Side-chain substitutions in a minibinder against a DNA breaking-rejoining protein

A tryptophan sat on a loop of the target, a DNA breaking-rejoining protein from Enterobacteriaceae, offering a broad aromatic ring to an approaching binder. The binder in this series was a helical minibinder of 92 residues, and each variant was made from the best design so far. All structures and binding outcomes described here came from a model's predictions, and none was measured.

Target sequence: MNLNKKFVSGMFLIMAVSMPSLANTVYKADETHAVHFQKGKSGTSVNGRVTGNKNVDYTLTARKGQLMAVKMDSAWPHPFFTVFDPAGAVTFDGMSDGDSFSGRLPLSGKYIVRIYQKGNAKDAGETHSFKLTITITNKASV

Starting binder sequence: MSEVERLVEEFEKLKKKMIRLHRIVLRDDGPKIPDKFEKRILSKANKIKSEFEKAVEEGKPIKLIKKLLKELEKVVKEFEKEVKKLEKKLNQ

Predicted structure:
């Protein structure tokens, strides 16, 4: 029974080592872009497209306590975005919370801004363009 | 603030309201809007948005910019009326 050793031992060890450190409740997007600010800038704007049921991720590194703002502009139907923190928790849910996010970051690490579509735009396989603006500041606002 | 800047600000308010209304009918537990109505309302709104932005960019007369703003307001009100109607049915 040579097949049983092959599948049980190697697969479990490899998967266990590669999975626990990622906080991977977030499924991988169809397209992923790392976002970097130019030196001396606290933000950037990017133009993108989203098609059908696909997801497009924008990733950036940030620190606990920073203020992040994310705003999207598009024609209608307006795409949605969700923000995931480094632990994979939802920090902003575009279906519930609106079309712009501003919030103080709870963790240091990689944040994910996920662009997606709902309704007929998703189901009919439509492609819609957007402008995404992301800023990160250290202001102790108040 | 210039008159054009005030009209652009009012347009942005209507745009946000349109987004919020559409989000209601896109929720899994929200009222369901007929596809024909959705396509018609979004097509009207997109046409007006394009014309408004072009008119502002090209420096068209204030009168035209105000007319386009009023046209979007009518579309948003039509959409709001339908959403409210569907919400009542969902609660029955």
């Amino acid at each position: 029974m040579n097949l049983n050793k092959k599948f049980v031992s190697g697969m479990f060890l490899i998967m266990a080592v590669s999975m626990p450190s990622l906080a991977n409740t977030v499924y991988k997007a169809d397209e992923t872009h790392a976002v970097h600010f130019q030196k001396g800038k606290s933000g950037t704007s990017v133009n993108g497209r989203v098609t059908g049921n696909k997801n497009v991720d924008y990733t950036l590194t940030a620190r606990k306590g920073q203020l992040m703002a994310v705003k999207m502009d598009s024609a209608w139907p307006h795409p949605f975005f969700t923000v995931f923190d480094p632990a994979g928790a939802v920090t902003f849910d575009g279906m519930s919370d609106g079309d712009s996010f501003s919030g103080r970051l709870p963790l240091s690490g990689k944040y994910i801004v996920r662009i997606y579509q709902k309704g007929n735009a998703k189901d009919a396989g439509e492609t819609h363009s957007f402008k995404l603006t992301i800023t990160i500041t250290n202001k102790a606002s108040v | 603030m210039s008159e054009v800047e005030r009209l652009v600000e009012e347009f942005e308010k209507l745009k946000k309201k349109m987004i919020r209304l559409h989000r209601i009918v896109l929720r899994d537990d929200g009222p369901k809007i007929p596809d024909k109505f959705e396509k018609r309302i979004l097509s009207k709104a997109n046409k007006i948005k394009s014309e408004f932005e072009k008119a502002v960019e090209e420096g068209k007369p204030i009168k035209l910019i105000k007319k386009l703003l009023k046209e979007l307001e009518k579309v948003v009100k039509e959409f709001e009326k339908e959403v409210k109607k569907l919400e009542k049915k969902l609660n029955q």

In the starting design, side chains from the binder's first two helices gathered around that tryptophan, W76. The binder also reached the target's neighbouring P77 and H78, its hydrophobic F80 and M95, and its acidic D73 and D99.

Variant 1. The substitution was K to I at position 15, on the binder's first helix, where lysine had formed a salt bridge with target D73 and rested against W76. The variant came out behind in the prediction and was set aside. The model could not place it with confidence, so the loss of the charge pair was only a possible explanation.

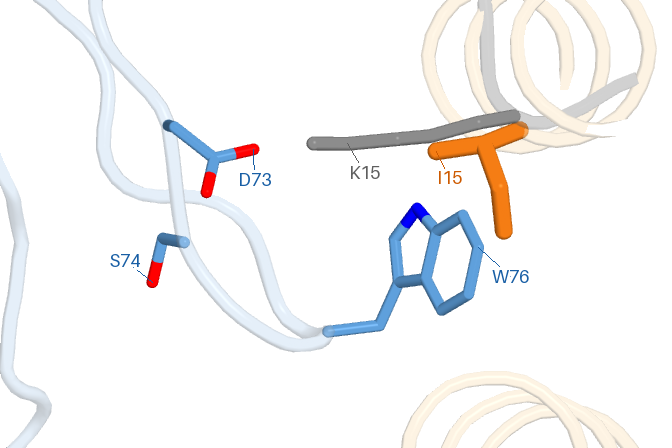
K to I at position 15, overlaid on the earlier pose, with the old side chain in gray, the new one in orange and target D73, S74 and W76 in blue. Here and below, any dashes link polar atoms that lie close in one sampled model; only those that persist from model to model count as bonds in the text.

Variant 2. On the second helix, N to A at position 46 removed an amide that had lain against target W76 and hydrogen-bonded to its backbone. By the model, this design was far less likely to bind, and asparagine stayed. No reliable pose emerged, but alanine's methyl group could not have supplied that hydrogen bond, which may have anchored the helix to the loop.

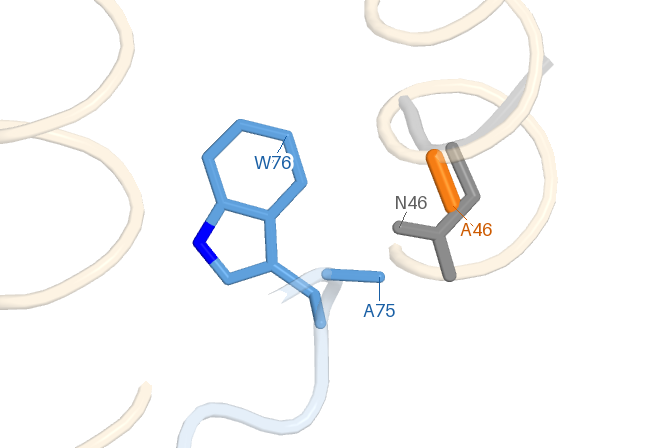
N to A at position 46, overlaid on the earlier pose beside target A75 and W76.

Variant 3. R to Y at position 23 replaced a first-helix arginine that had lain along target F80 and M95. The prediction put this variant behind the starting design, so it was dropped. Its placement was uncertain, though a rigid ring may have followed this surface less well than a long, flexible side chain.

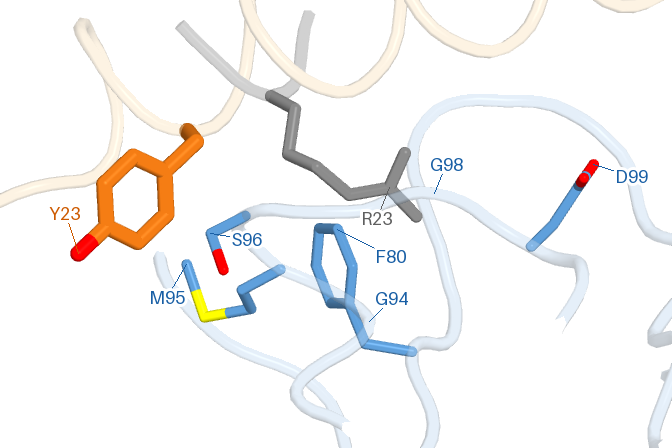
R to Y at position 23, with target residues including F80, M95 and S96.

Variant 4. Two first-helix substitutions came together, K to F at position 15 and H to Y at position 22. The lysine had contacted target D73 and W76, and the histidine had touched P77. The pair was less likely to bind, by the model, and was not kept. With no trustworthy pose and two changes at once, neither could be singled out.

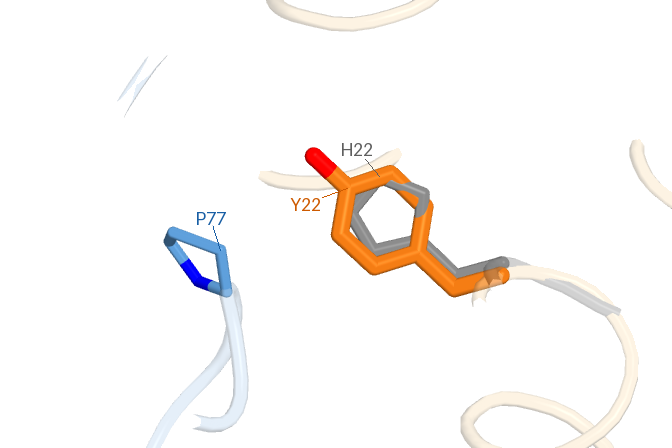
H to Y at position 22, overlaid on the earlier pose next to target P77.

Variant 5. M to L at position 18 altered a first-helix side chain that had leaned on target W76. The prediction hardly moved, and methionine was retained. Leucine met the same ring, suggesting that either hydrophobic residue could cover it.

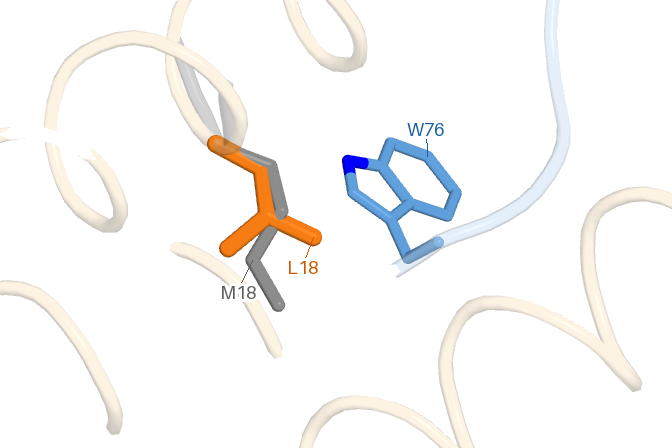
M to L at position 18, beside target W76.

Variant 6. I to N at position 19 put an amide on the first helix where isoleucine had pressed against target W76, H78 and D99. This variant came out far ahead in the prediction and became the best design so far. Asparagine hydrogen-bonded to W76 and D99 while still touching H78, and binder D28 gained a salt bridge with target K118. The likely reason was that polar groups in this part of the site needed a partner, which a hydrocarbon side chain could not provide.

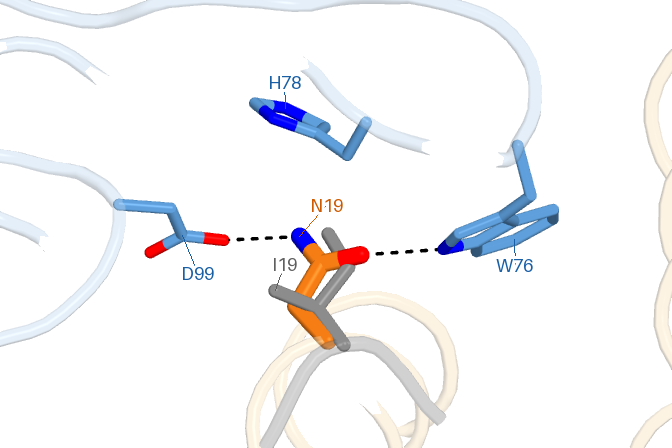
I to N at position 19, among target W76, H78 and D99.

Variant 7. D to L at position 35 changed a second-helix residue that had made no lasting contact with the target. The modelled outcome was about level, so aspartate remained. Leucine reached target N120, but a nonpolar contact with that polar side chain apparently added little.

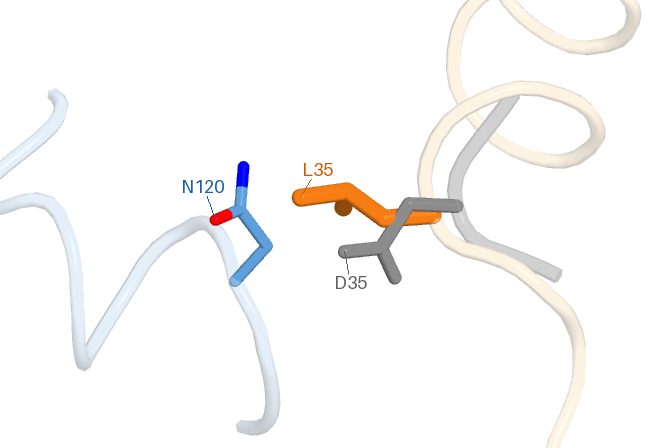
D to L at position 35, near target N120.

Variant 8. K to R at position 15 preserved the positive charge of a residue that had paired with target D73 and touched W76. The model found it about equally likely to bind, and it was not adopted. Arginine stayed against W76 but paired with target D99 instead, while the bridge from binder D28 to target K118 disappeared. The gains and losses may have cancelled.

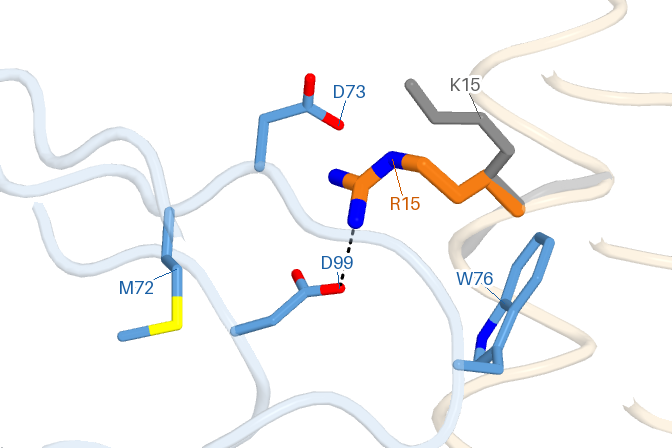
K to R at position 15, with target M72, D73, W76 and D99.

Variant 9. K to V at position 15 exchanged the same lysine, with its contacts to target D73 and W76, for a short, uncharged residue. The prediction was essentially unchanged, and lysine stayed. Valine kept only the W76 contact, implying that the salt bridge was dispensable in a binder carrying N19.

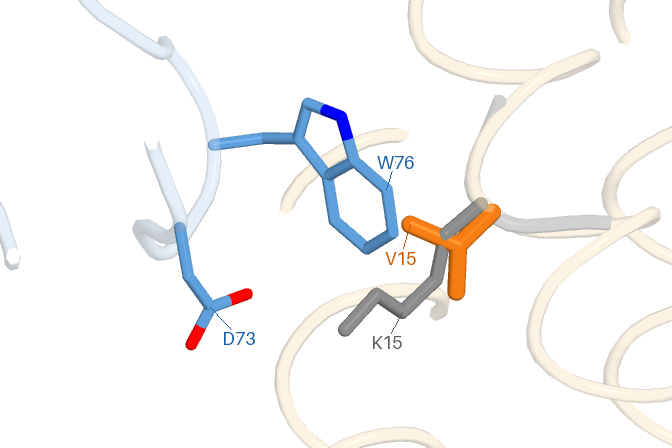
K to V at position 15, beside target D73 and W76.

Variant 10. At the end of the first helix, L to D at position 26 replaced a leucine that had sat against target F80 and K118. The variant was more likely to bind, by the model, and was carried forward. Aspartate kept both contacts and added target G119. Binder H22 now reached target H78 and F80, and the backbone of binder I33 hydrogen-bonded to target N120, although binder K15 lost its bridge to D73. A smaller, polar side chain may have let this end of the helix settle closer.

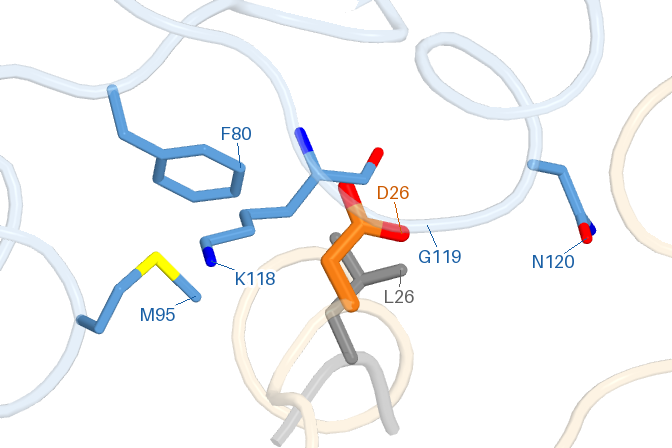
L to D at position 26, with target F80, M95, K118, G119 and N120.

Variant 11. K to E at position 39 reversed the charge of a second-helix residue that had formed a salt bridge with target E126. It fell far behind in the prediction and was discarded. Glutamate found no stable partner, and binder I33 and D35 both lost contact with target N120, even as binder K15 regained D73. Replacing attraction with repulsion probably loosened this side of the interface.

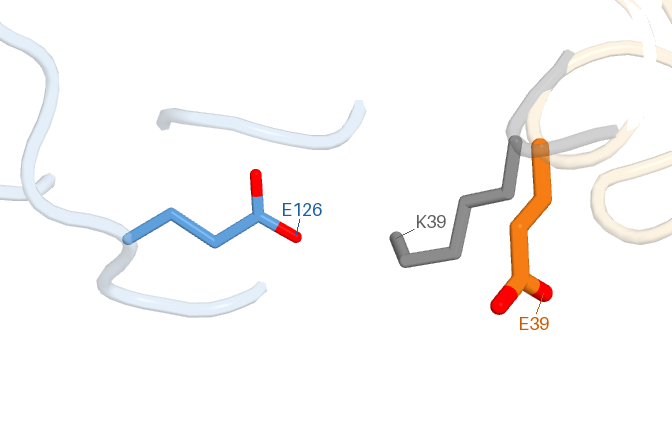
K to E at position 39, with target E126.

Variant 12. R to Y at position 23 was combined with E to L at position 38. The arginine had covered target F80 and M95, and the glutamate, on the second helix, had hydrogen-bonded to target N120. The model judged the pair far less likely to bind, and neither was kept. Tyrosine touched F80 and S96 but not M95, while leucine made no consistent contact. Binder H22 and D26 came away from target F80, and D26 also from K118, despite salt bridges gained by binder K15 and K16. Variant 3 had already cast doubt on tyrosine, but the cost of the leucine was never isolated.

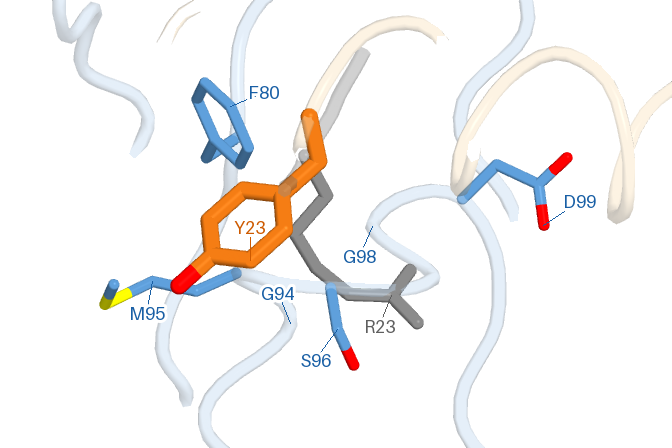
R to Y at position 23, among target residues including F80, M95 and S96.

Variant 13. D to S at position 26 came with L to Y at position 42. The aspartate had touched target F80, K118 and G119, and the second-helix leucine had rested on W76 and P77. Together they came out ahead in the prediction, giving a new best design so far. Serine still met F80 and K118, and its backbone hydrogen-bonded to that of G119, while tyrosine covered W76 and P77. Binder H22 and K49 gained hydrogen bonds to the target backbone at H78 and S74, respectively. A closer fit along the loops seemed plausible, though this variant alone could not divide the credit.

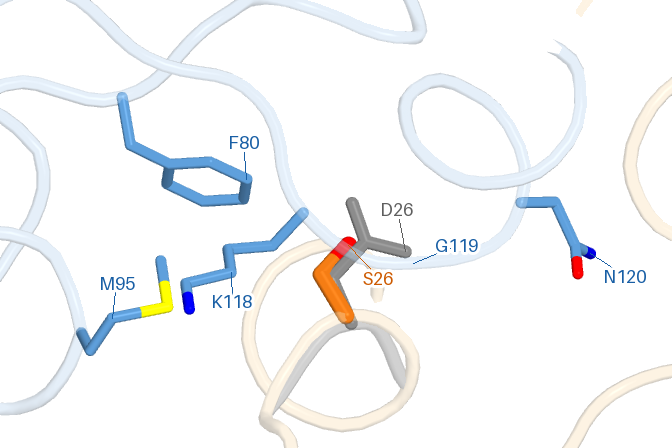
D to S at position 26, with target F80, M95, K118, G119 and N120.

Variant 14. Y to M at position 42 swapped the ring lying on target W76 and P77 for a flexible chain. The two designs were roughly tied in the prediction, so tyrosine stayed. Methionine touched the same pair. An aromatic ring therefore seemed unnecessary here, which hinted, without proving it, that serine had contributed to the previous gain.

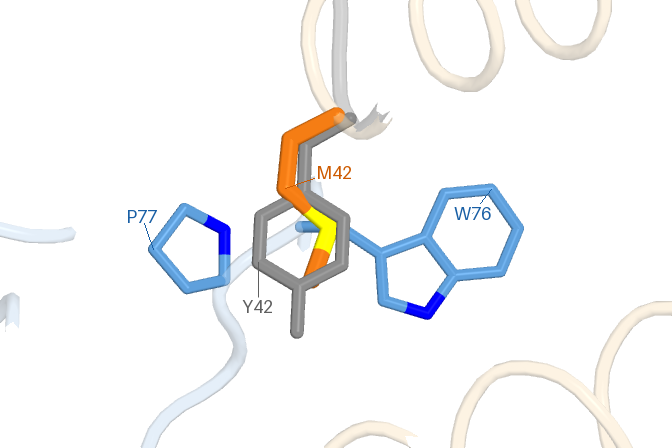
Y to M at position 42, beside target W76 and P77.

Variant 15. The second helix received D to R at position 35 and K to L at position 49. The aspartate had touched target N120 and sat near the similarly charged E126. The lysine had paired with target D73, hydrogen-bonded to the S74 backbone and leaned on W76. Predicted binding was much the same, and the pair was left out. Arginine contacted N120 and A124 and formed a salt bridge with E126, whereas leucine retained only W76. A gain may have offset a loss, or neither change may have mattered much.

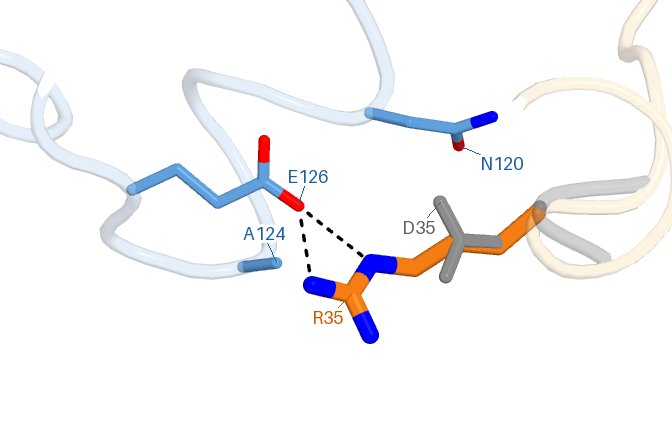
D to R at position 35, with target N120, A124 and E126.

Variant 16. K to I at position 15 was tried again, now in a design where lysine touched only target W76. This time the prediction showed no real difference, and lysine was kept. Isoleucine also lay against W76, while binder K49 lost its hydrogen bond to target S74. The contrast with variant 1 suggested that this lysine mattered less once other contacts supported the interface.

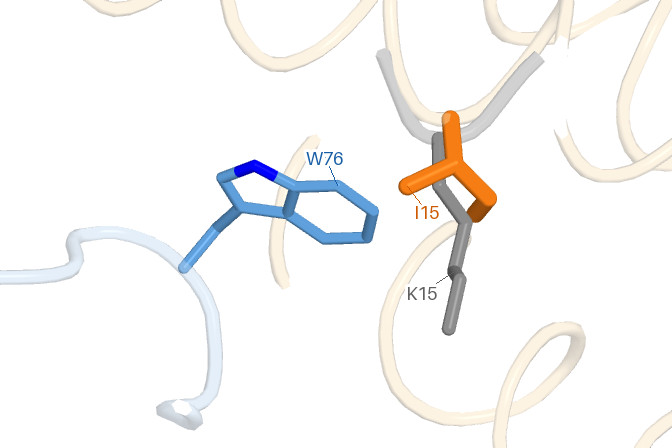
K to I at position 15, next to target W76.

The best design overall was variant 13, which came out far ahead of the start and had a confidently predicted interface. It carried I to N at position 19, L to S at position 26 (by way of aspartate) and L to Y at position 42.

Final binder sequence: MSEVERLVEEFEKLKKKMNRLHRIVSRDDGPKIPDKFEKRIYSKANKIKSEFEKAVEEGKPIKLIKKLLKELEKVVKEFEKEVKKLEKKLNQ

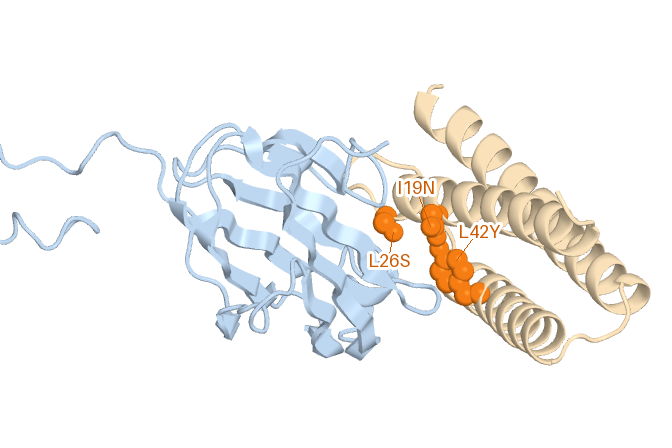
The whole final complex, with the target in pale blue, the binder in pale orange and the side chains that differ from the start as orange spheres.

The predictions favored a binder that surrounded target W76 while satisfying the polar groups nearby. Two binder asparagines stood out: N19, finally hydrogen-bonded to target W76, H78 and D99, and N46, bonded to the W76 backbone. The packing around them was more forgiving, accepting methionine or leucine at position 18, tyrosine or methionine at 42, and several side chains at 15 once N19 was present.

Toward target F80 and the loop starting at K118, the model preferred a small polar residue at binder position 26, alongside H22 and R23. It also favored a positive charge at position 39 facing target E126, and the best design kept binder E38 bonded to target N120. The choices to avoid, by these predictions, were isoleucine at 19, alanine at 46, tyrosine at 23 and a negative charge at 39.